# Redesigning a nanobody against an STAS domain-containing protein

The target is an STAS domain-containing protein from Desulfobacteraceae, and the binder is a nanobody, numbered here sequentially along its chain.

Target sequence: MEIIQENTKGVEIFSVKGSLDSNTSTEFETRIYAALESGQRKLILNLEDLEYISSAGIRVMLKTTKDLKRMEGTVVLCALQDYVKEVFDIAGFDGYLNIEKSLEEAMVKI

Starting nanobody sequence: EVQLVESGGGLVQAGGSLRLSCVASGITLEGNLLAWYRQPPGNERDWVATILDDFTKYADSVKGRFTVSRDNAKNTLYLQMNSLEPEDTATYYCWDLRESIWGQGTLVTVSS

Modelled complex:
Amino acid sequence: MEIIQENTKGVEIFSVKGSLDSNTSTEFETRIYAALESGQRKLILNLEDLEYISSAGIRVMLKTTKDLKRMEGTVVLCALQDYVKEVFDIAGFDGYLNIEKSLEEAMVKI
Amino acid sequence: EVQLVESGGGLVQAGGSLRLSCVASGITLEGNLLAWYRQPPGNERDWVATILDDFTKYADSVKGRFTVSRDNAKNTLYLQMNSLEPEDTATYYCWDLRESIWGQGTLVTVSS
């Protein structure tokens, strides 16, 4: 797993490559919450290069979404590959998670 | 061999209650993303509820009437269905993320 993190116009963008399994999801969560502790409240998770997600990875995304709602912030997921999108569709996450087709659309929405 | 087996379906009058069970073998349900779906006669499968740890989410049509839960010691997923309506008539299926498999279904018929 590789994470590239950048900030553009007050938006913290996490680009995740590879797989979110039990081990890599812990590292991902640590990075997200370090950004929240530093005061970031607008996050984009760019999943264009994410090929696999486990229940642990999904747990991080659900927790991040919930916590940012409490903080009056926003997290937007974008560019899901077909497998990951199918998992989210089967799990009924439309209407709970904010998902856009591309990073460009996520930047417009956030 | 990994299996999900639903049970608890049957015929019930409107306003009644049923509790469905989904027993897993060959896979541990704890920590796993799990869902209930239903397929009304002649229709597509519709999402009903999802559970991951303490996170639960419900379709609007069942909110306040249905409750999803899990007993890790029995490796069993449950769906408590209260205030049943004829529109709840369907075959109910459980699904798990880890193996991406469905059970064989249990039929619920709600008469008016």
């Amino acid at each position: 797993m590789e994470i590239i993190q950048e900030n553009t116009k007050g938006v913290e963008i996490f680009s995740v490559k590879g797989s979110l399994d039990s081990n890599t999801s812990t590292e991902f969560e640590t990075r997200i919450y370090a950004a929240l502790e530093s005061g970031q409240r607008k996050l984009i998770l760019n999943l264009e290069d994410l090929e696999y997600i486990s229940s642990a990875g999904i747990r991080v995304m659900l927790k991040t979404t919930k916590d940012l709602k409490r903080m009056e912030g926003t997290v937007v997921l974008c560019a899901l590959q077909d497998y990951v999108k199918e998992v989210f569709d089967i799990a009924g996450f439309d209407g709970y998670l904010n998902i856009e087709k591309s990073l460009e659309e996520a930047m417009v929405k956030i | 061999e990994v299996q999900l087996v639903e049970s608890g379906g049957g015929l019930v009058q409107a306003g009644g209650s049923l509790r469905l069970s989904c027993v897993a073998s060959g896979i541990t349900l704890e920590g796993n993303l799990l869902a209930w779906y239903r397929q009304p006669p002649g229709n597509e499968r519709d999402w009903v509820a999802t559970i991951l740890d303490d996170f639960t989410k419900y379709a609007d049509s069942v909110k306040g009437r249905f409750t999803v839960s899990r007993d890790n010691a029995k490796n069993t997923l449950y769906l408590q269905m209260n205030s049943l309506e004829p529109e709840d008539t369907a075959t109910y299926y459980c699904w798990d993320l880890r193996e991406s498999i469905w059970g064989q279904g249990t039929l619920v018929t709600v008469s008016s």

The structures and binding outcomes described here were all estimated by computation from predicted interfaces; none has been measured.

## 1. D53→W

The first mutation replaced D53, in the binder's CDR2, with tryptophan; the incumbent was the starting design. Predicted binding was weaker, so the incumbent stayed. D53 had rested against the target's R59 and formed a salt bridge with it. W53 still lay against R59, but the salt bridge was gone, as was the backbone hydrogen bond from the binder's G31 to the same arginine. The likely reason is charge: tryptophan offers surface but no negative charge to answer the arginine's positive one.

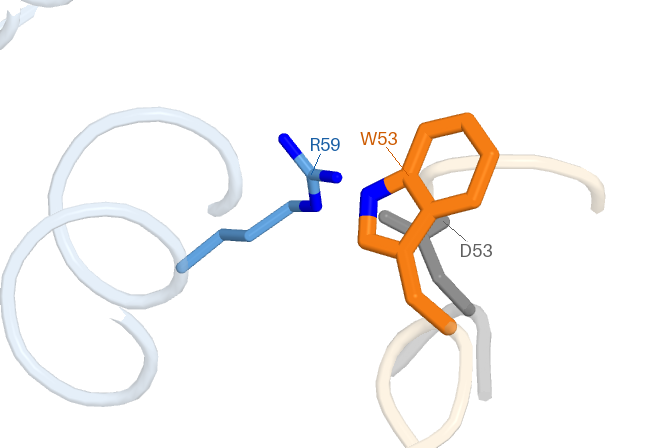
D53→W beside the target's R59, with the old side chain in gray, the new one in orange and the target in blue. In every panel, a dashed line is a polar contact in that particular model; the text follows the consensus of the predictions, so the two can differ.

## 2. L34→H

Next, L34 in CDR1 became histidine. The calculation favored this mutation, and the variant became the incumbent. The contacts do not explain why. Neither leucine nor histidine at position 34 held any lasting contact with the target, so whatever helped did not come from a visible new interaction. Histidine is more polar than leucine, but nothing in the model ties that difference to the gain.

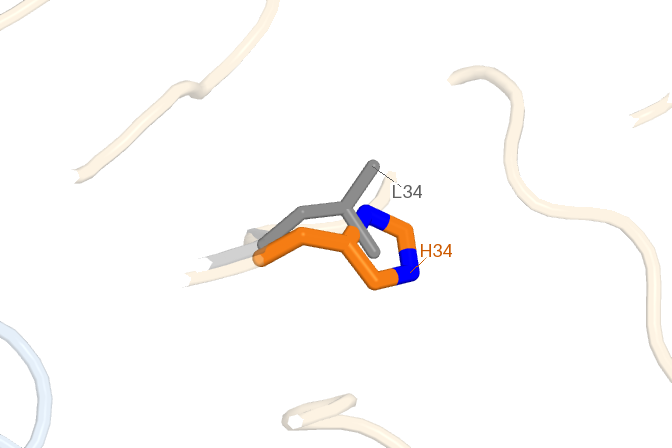
L34→H, with no target residue close enough to be drawn.

## 3. G31→A and D53→N

This step paired G31→A in CDR1 with D53→N in CDR2. The modelled interface deteriorated, and the L34→H design remained the incumbent. Both original residues had engaged the target's R59, G31 through a backbone hydrogen bond and D53 through a salt bridge. In the variant, A31 made only slight contact with the target's S55, and N53 only grazed R59. Asparagine is close to aspartate in size but carries no charge, which probably cost the salt bridge. Because the two mutations came together, the loss cannot be divided between them.

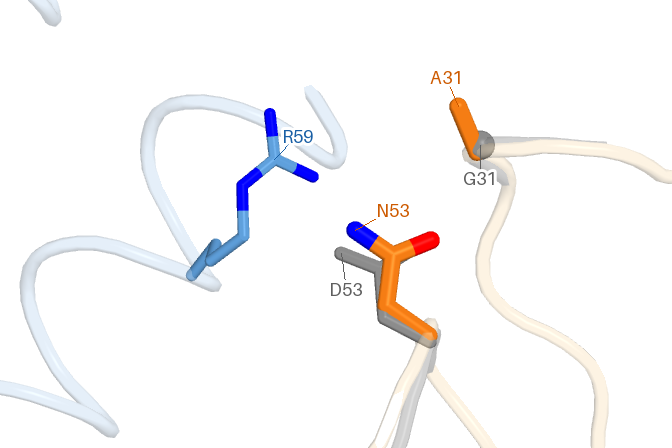
G31→A and D53→N near the target's R59.

## 4. N32→V and E99→A

Here N32 in CDR1 became valine and E99 in CDR3 became alanine. The pair was expected to help, and it was carried forward as the new incumbent. On paper the contacts moved the other way: N32 had hydrogen-bonded to the target's S55, while V32 touched that serine only lightly. Position 99 had no lasting contact with the target before or after. The lost hydrogen bond evidently did not decide the outcome, but the contacts do not show what did, nor which of the two mutations mattered.

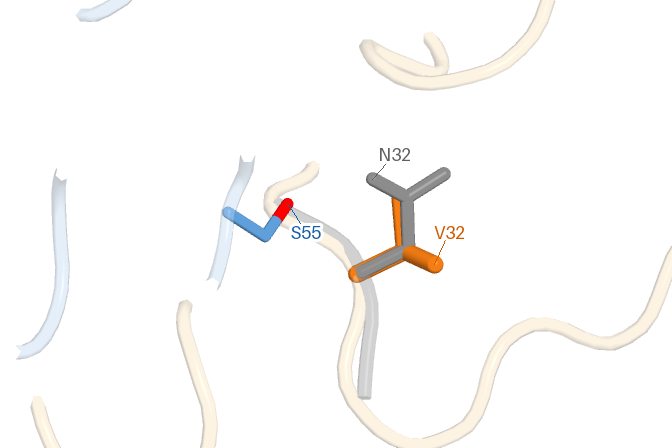
N32→V, one of this step's two mutations, beside the target's S55.

## 5. L33→P and F55→V

L33 in CDR1 was changed to proline and F55 in CDR2 to valine. The result was a large predicted loss, and the incumbent was kept. In the incumbent, L33 gave a backbone hydrogen bond to the target's S55 and nestled against I58, A91 and F93, while F55 lay against L62, F93 and Y96. The variant could not be placed on the target with any confidence, so its new contacts cannot be read. Proline lacks the backbone N–H of other residues and restricts the chain, which may have contributed, but the two mutations were not separated.

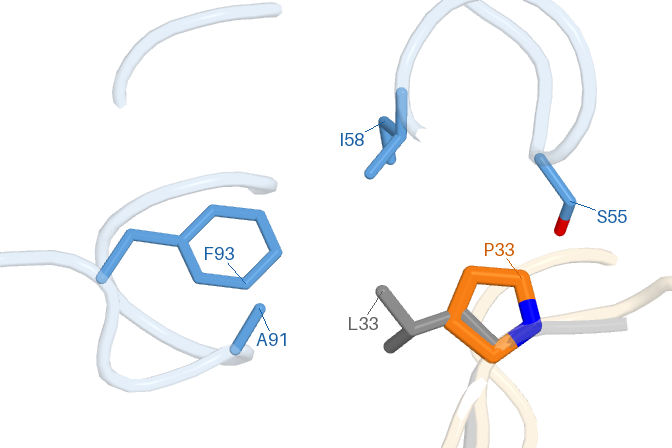
L33→P laid onto the earlier design's pose, near the target's S55, I58, A91 and F93.

## 6. G31→A and F55→V

F55→V appeared again, this time with G31→A. Predicted binding was much weaker than the incumbent's, and the pair was dropped. A31 kept the backbone hydrogen bond to the target's R59. V55, however, held no lasting contact with the target, whereas F55 had lain against L62, F93 and Y96. The binder's K57 also lost its hydrogen bonds to the backbone of the target's G92 and D94. Valine is smaller than phenylalanine and has no aromatic ring, so it was probably a poor substitute in this greasy spot, although the pairing leaves some doubt.

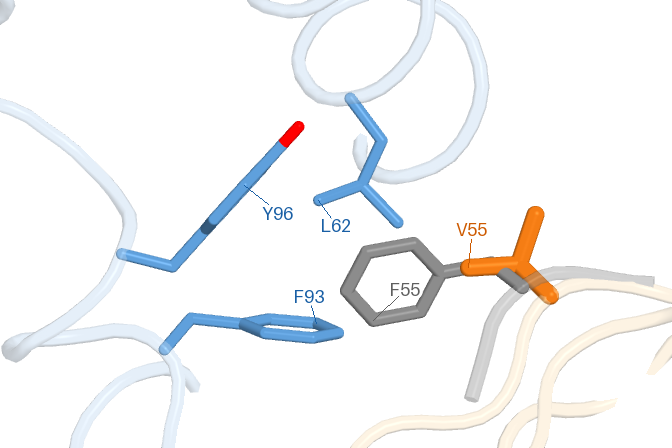
F55→V near the target's L62, F93 and Y96.

## 7. V32→L and S100→V

This step joined V32→L in CDR1 with S100→V in CDR3. The calculation strongly disfavored the pair, and the incumbent stood. Position 32 still made only light contact with the target's S55, and position 100 had no lasting contact in either design. The visible change was next door, where the binder's L33 no longer rested against the target's I58 and A91. Leucine's extra bulk at position 32 may have disturbed that neighbor, but S100→V changed at the same time and could share the blame.

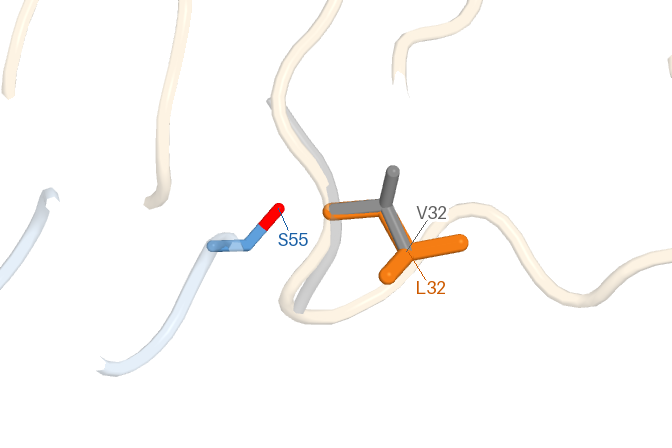
V32→L beside the target's S55.

## 8. K57→L

K57, in CDR2, was replaced by leucine. The modelled interface improved, and this design became the incumbent. K57 had hydrogen-bonded to the backbone of the target's G92 and D94 and lain along Y96. L57 gave up those hydrogen bonds but settled against both F93 and Y96, while the binder's F55 lost its own contact with F93. A plausible reading is that an uncharged, greasy side chain suits these two aromatic residues better than a charged lysine does, by enough to outweigh the lost hydrogen bonds.

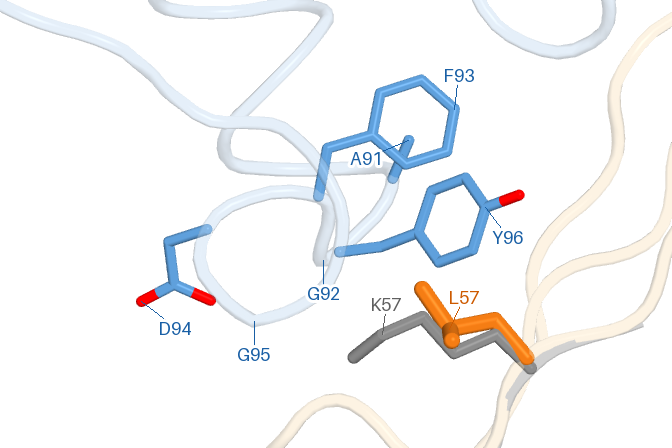
K57→L among the target's A91, G92, F93, D94, G95 and Y96.

## 9. L52→S

The CDR2 residue L52 was changed to serine. This was expected to hurt badly, and the incumbent held. L52 had rested against the target's I58 and the side of R59; S52 managed only a slight touch on S55. The whole pose shifted, and the backbone hydrogen bonds from the binder's G31 to R59 and from L33 to S55 disappeared. New contacts formed elsewhere, including F55 against I58, without making up the difference. Serine is small and polar, so it probably left the greasy I58 poorly covered.

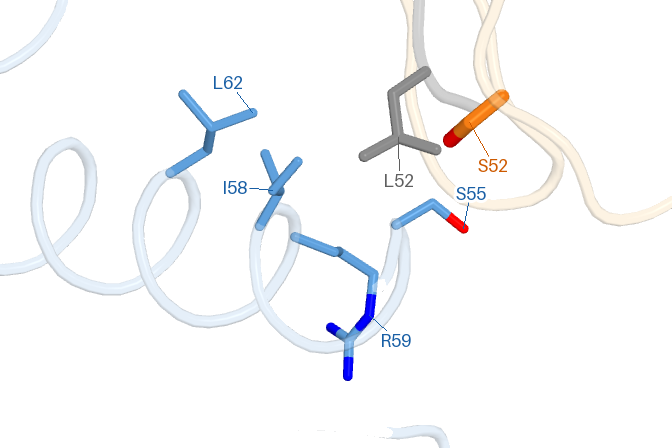
L52→S near the target's S55, I58, R59 and L62.

## 10. L57→F

The leucine introduced at position 57 was now exchanged for phenylalanine. Predicted binding was essentially unchanged, so the incumbent was retained. F57 kept leucine's contacts with the target's F93 and Y96 and added L62. Against that, the binder's W47 lost its hydrogen bond to the backbone of A91, and F55 lost its contact with Y96. Both side chains are greasy, which likely explains why either one serves here, with the larger ring bringing no net advantage.

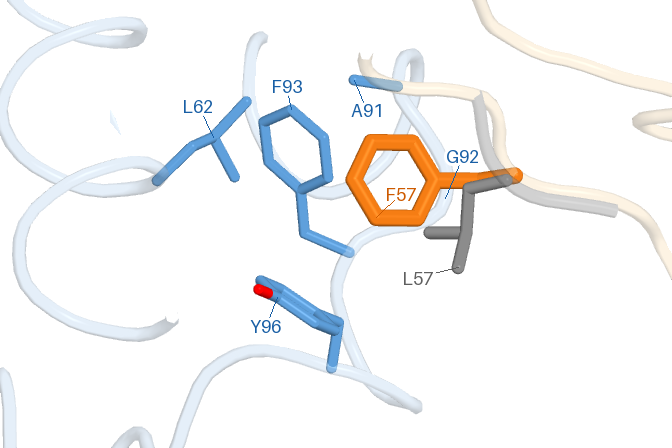
L57→F near the target's L62, A91, G92, F93 and Y96.

## 11. V32→P

V32 in CDR1 was replaced by proline. The predicted loss was large, and the incumbent remained. Position 32 itself looked much the same, with only light contact to the target's S55 in both designs. Its neighbors did not: G31 lost its backbone hydrogen bond to R59, and L33 lost both its backbone hydrogen bond to S55 and its contact with I58. Proline's rigid ring probably forced this stretch of CDR1 out of the shape those bonds required.

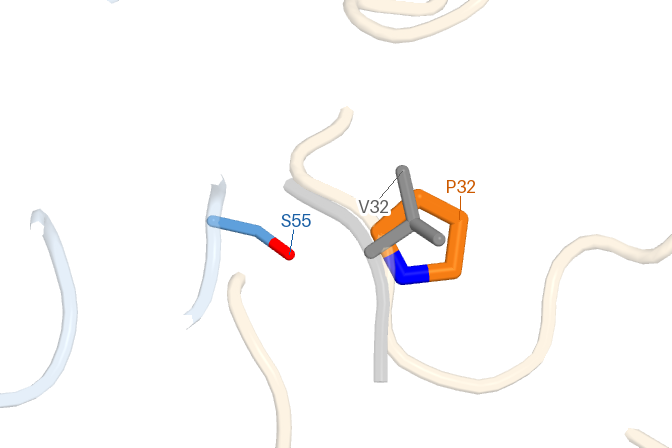
V32→P beside the target's S55.

## 12. G31→S

G31, also in CDR1, became serine. The calculation saw practically no difference, and the incumbent was kept. The backbone hydrogen bond to the target's R59 was present before and after. Since that bond comes from the binder's backbone, a small added side chain would not be expected to matter much, which fits the flat result.

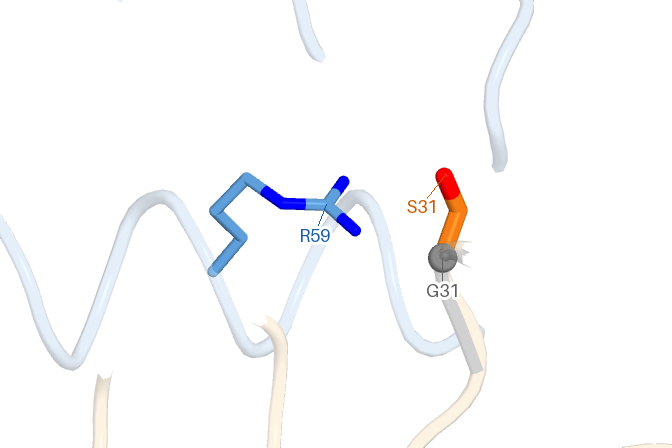
G31→S beside the target's R59.

## 13. T50→H and F55→I

Two CDR2 residues changed together: T50 to histidine and F55 to isoleucine. The modelled interface deteriorated sharply, leaving the incumbent in place. H50 preserved the hydrogen bond to the backbone of the target's A91, but its packing moved from A91 to F93. I55 still met L62 but lost Y96. In CDR1, the binder's G31 lost its backbone hydrogen bond to R59, and L33 came away from A91 and F93. Histidine's greater bulk and the loss of an aromatic ring at position 55 are both plausible causes, and this pair cannot tell them apart.

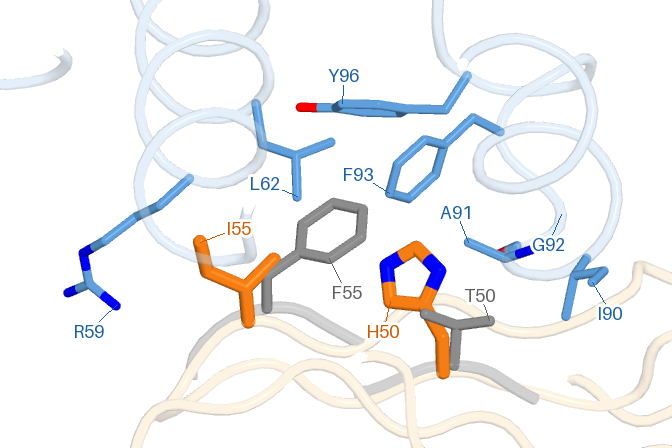
T50→H and F55→I among the target's R59, L62, I90, A91, G92, F93 and Y96.

## 14. V32→Q

V32 was next changed to glutamine. Predicted binding stayed level, so the incumbent was not replaced. Q32 gained a hydrogen bond to the target's S55, where valine had made only light contact. In exchange, the binder's L33 lost its contacts with I58 and A91. The polar gain and the greasy loss may roughly have cancelled out.

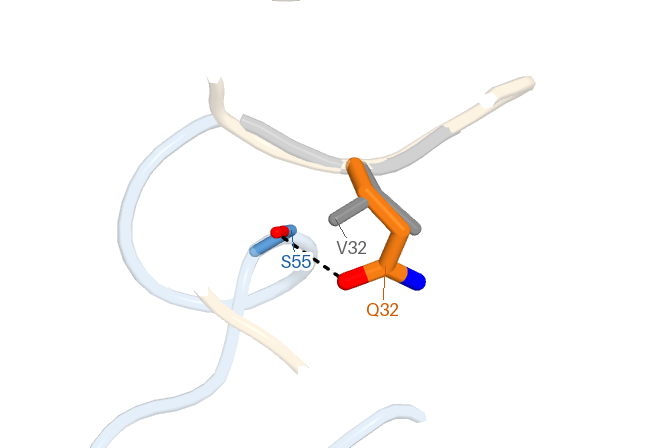
V32→Q beside the target's S55.

## 15. L52→Q

L52 was tested again, this time as glutamine. The variant was predicted to bind less well, and the incumbent stayed. Q52 hydrogen-bonded to the backbone of the target's S55 and rested against that residue, but it gave up leucine's contacts with I58 and R59. The binder's L97 also gained a contact with S55. Glutamine is longer than serine but still polar, so the likely shortfall was again greasy cover over I58.

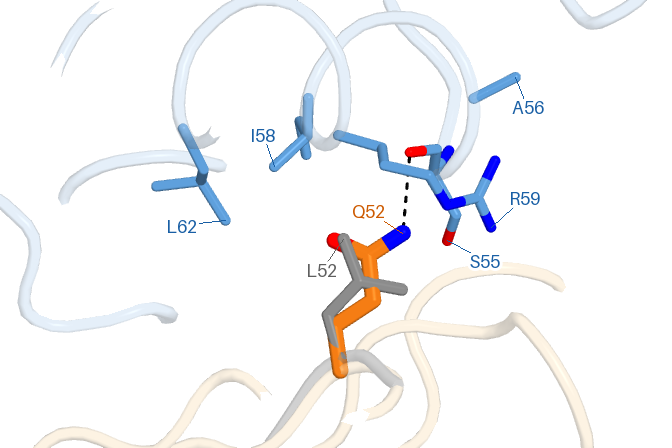
L52→Q near the target's S55, A56, I58, R59 and L62.

## 16. V32→L

V32→L was now tried by itself. It was a predicted loss, and the incumbent was unchanged. L32 touched the target's S55 as lightly as valine had, while the binder's L33 again lost its contacts with I58 and A91. So leucine was disfavored here even without S100→V. Its added bulk is a reasonable suspect, particularly as it brought no new contact in return.

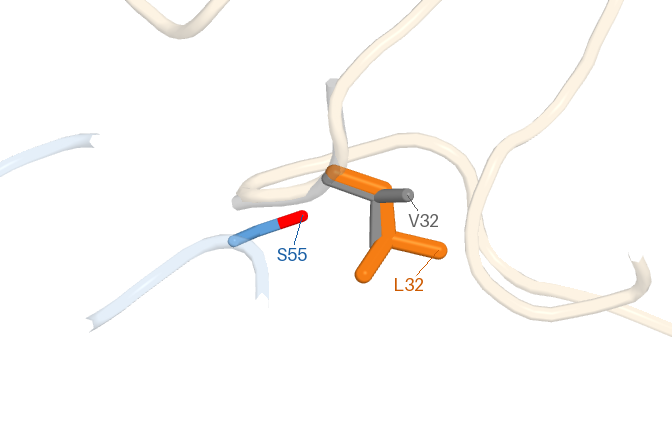
V32→L, made alone, beside the target's S55.

## 17. G31→Y

G31 in CDR1 became tyrosine. The predicted outcome was about even, and the incumbent kept its place. Y31 retained the backbone hydrogen bond to the target's R59, and its large side chain added no recorded contact. As with serine, the likely explanation is that the backbone does the work at this position.

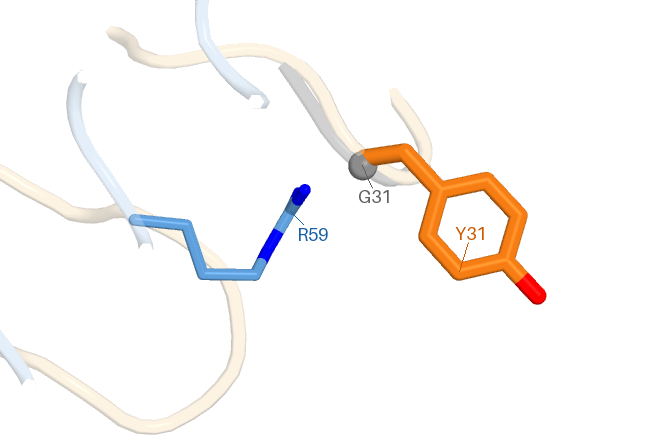
G31→Y beside the target's R59.

## The overall best design

The overall best was the design reached at step 8, which carries N32→V, L34→H, K57→L and E99→A. Its predicted binding was far stronger than the starting design's.

Final nanobody sequence: EVQLVESGGGLVQAGGSLRLSCVASGITLEGVLHAWYRQPPGNERDWVATILDDFTLYADSVKGRFTVSRDNAKNTLYLQMNSLEPEDTATYYCWDLRASIWGQGTLVTVSS

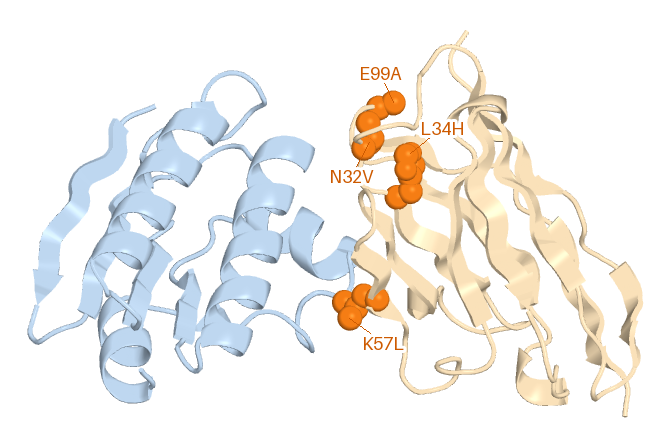
The whole final complex, with the target in pale blue, the binder in pale orange and the side chains that differ from the start as orange spheres.

## What this target wants from a binder

The modelled site is a largely greasy surface, built around I58, L62, I90, A91, F93 and Y96, with one prominent positive charge at R59. The predictions favor answering each part in kind.

In CDR2, position 52 wants a greasy side chain such as leucine over I58; serine and glutamine were both disfavored. Position 53 favors aspartate facing R59: tryptophan alone was worse, and asparagine was worse in a pair. Position 57 suits leucine or phenylalanine against F93 and Y96, in preference to lysine. Position 55 probably wants phenylalanine, since every variant with valine or isoleucine there did much worse, though always alongside another mutation. T50 is best left alone on similarly shared evidence.

In CDR1, the backbone matters most. G31 tolerated serine and tyrosine while its hydrogen bond to R59 survived. Position 32 accepted valine or glutamine, but leucine hurt and proline hurt badly. L33 is worth keeping for its contacts with S55, I58, A91 and F93, and proline is best avoided in this stretch.

The framework residues Y37 and W47, and W95 and L97 in CDR3, also touch the target, but they were never varied, so their importance is only inferred. The benefit of L34→H remains unexplained, and that of E99→A was never separated from N32→V.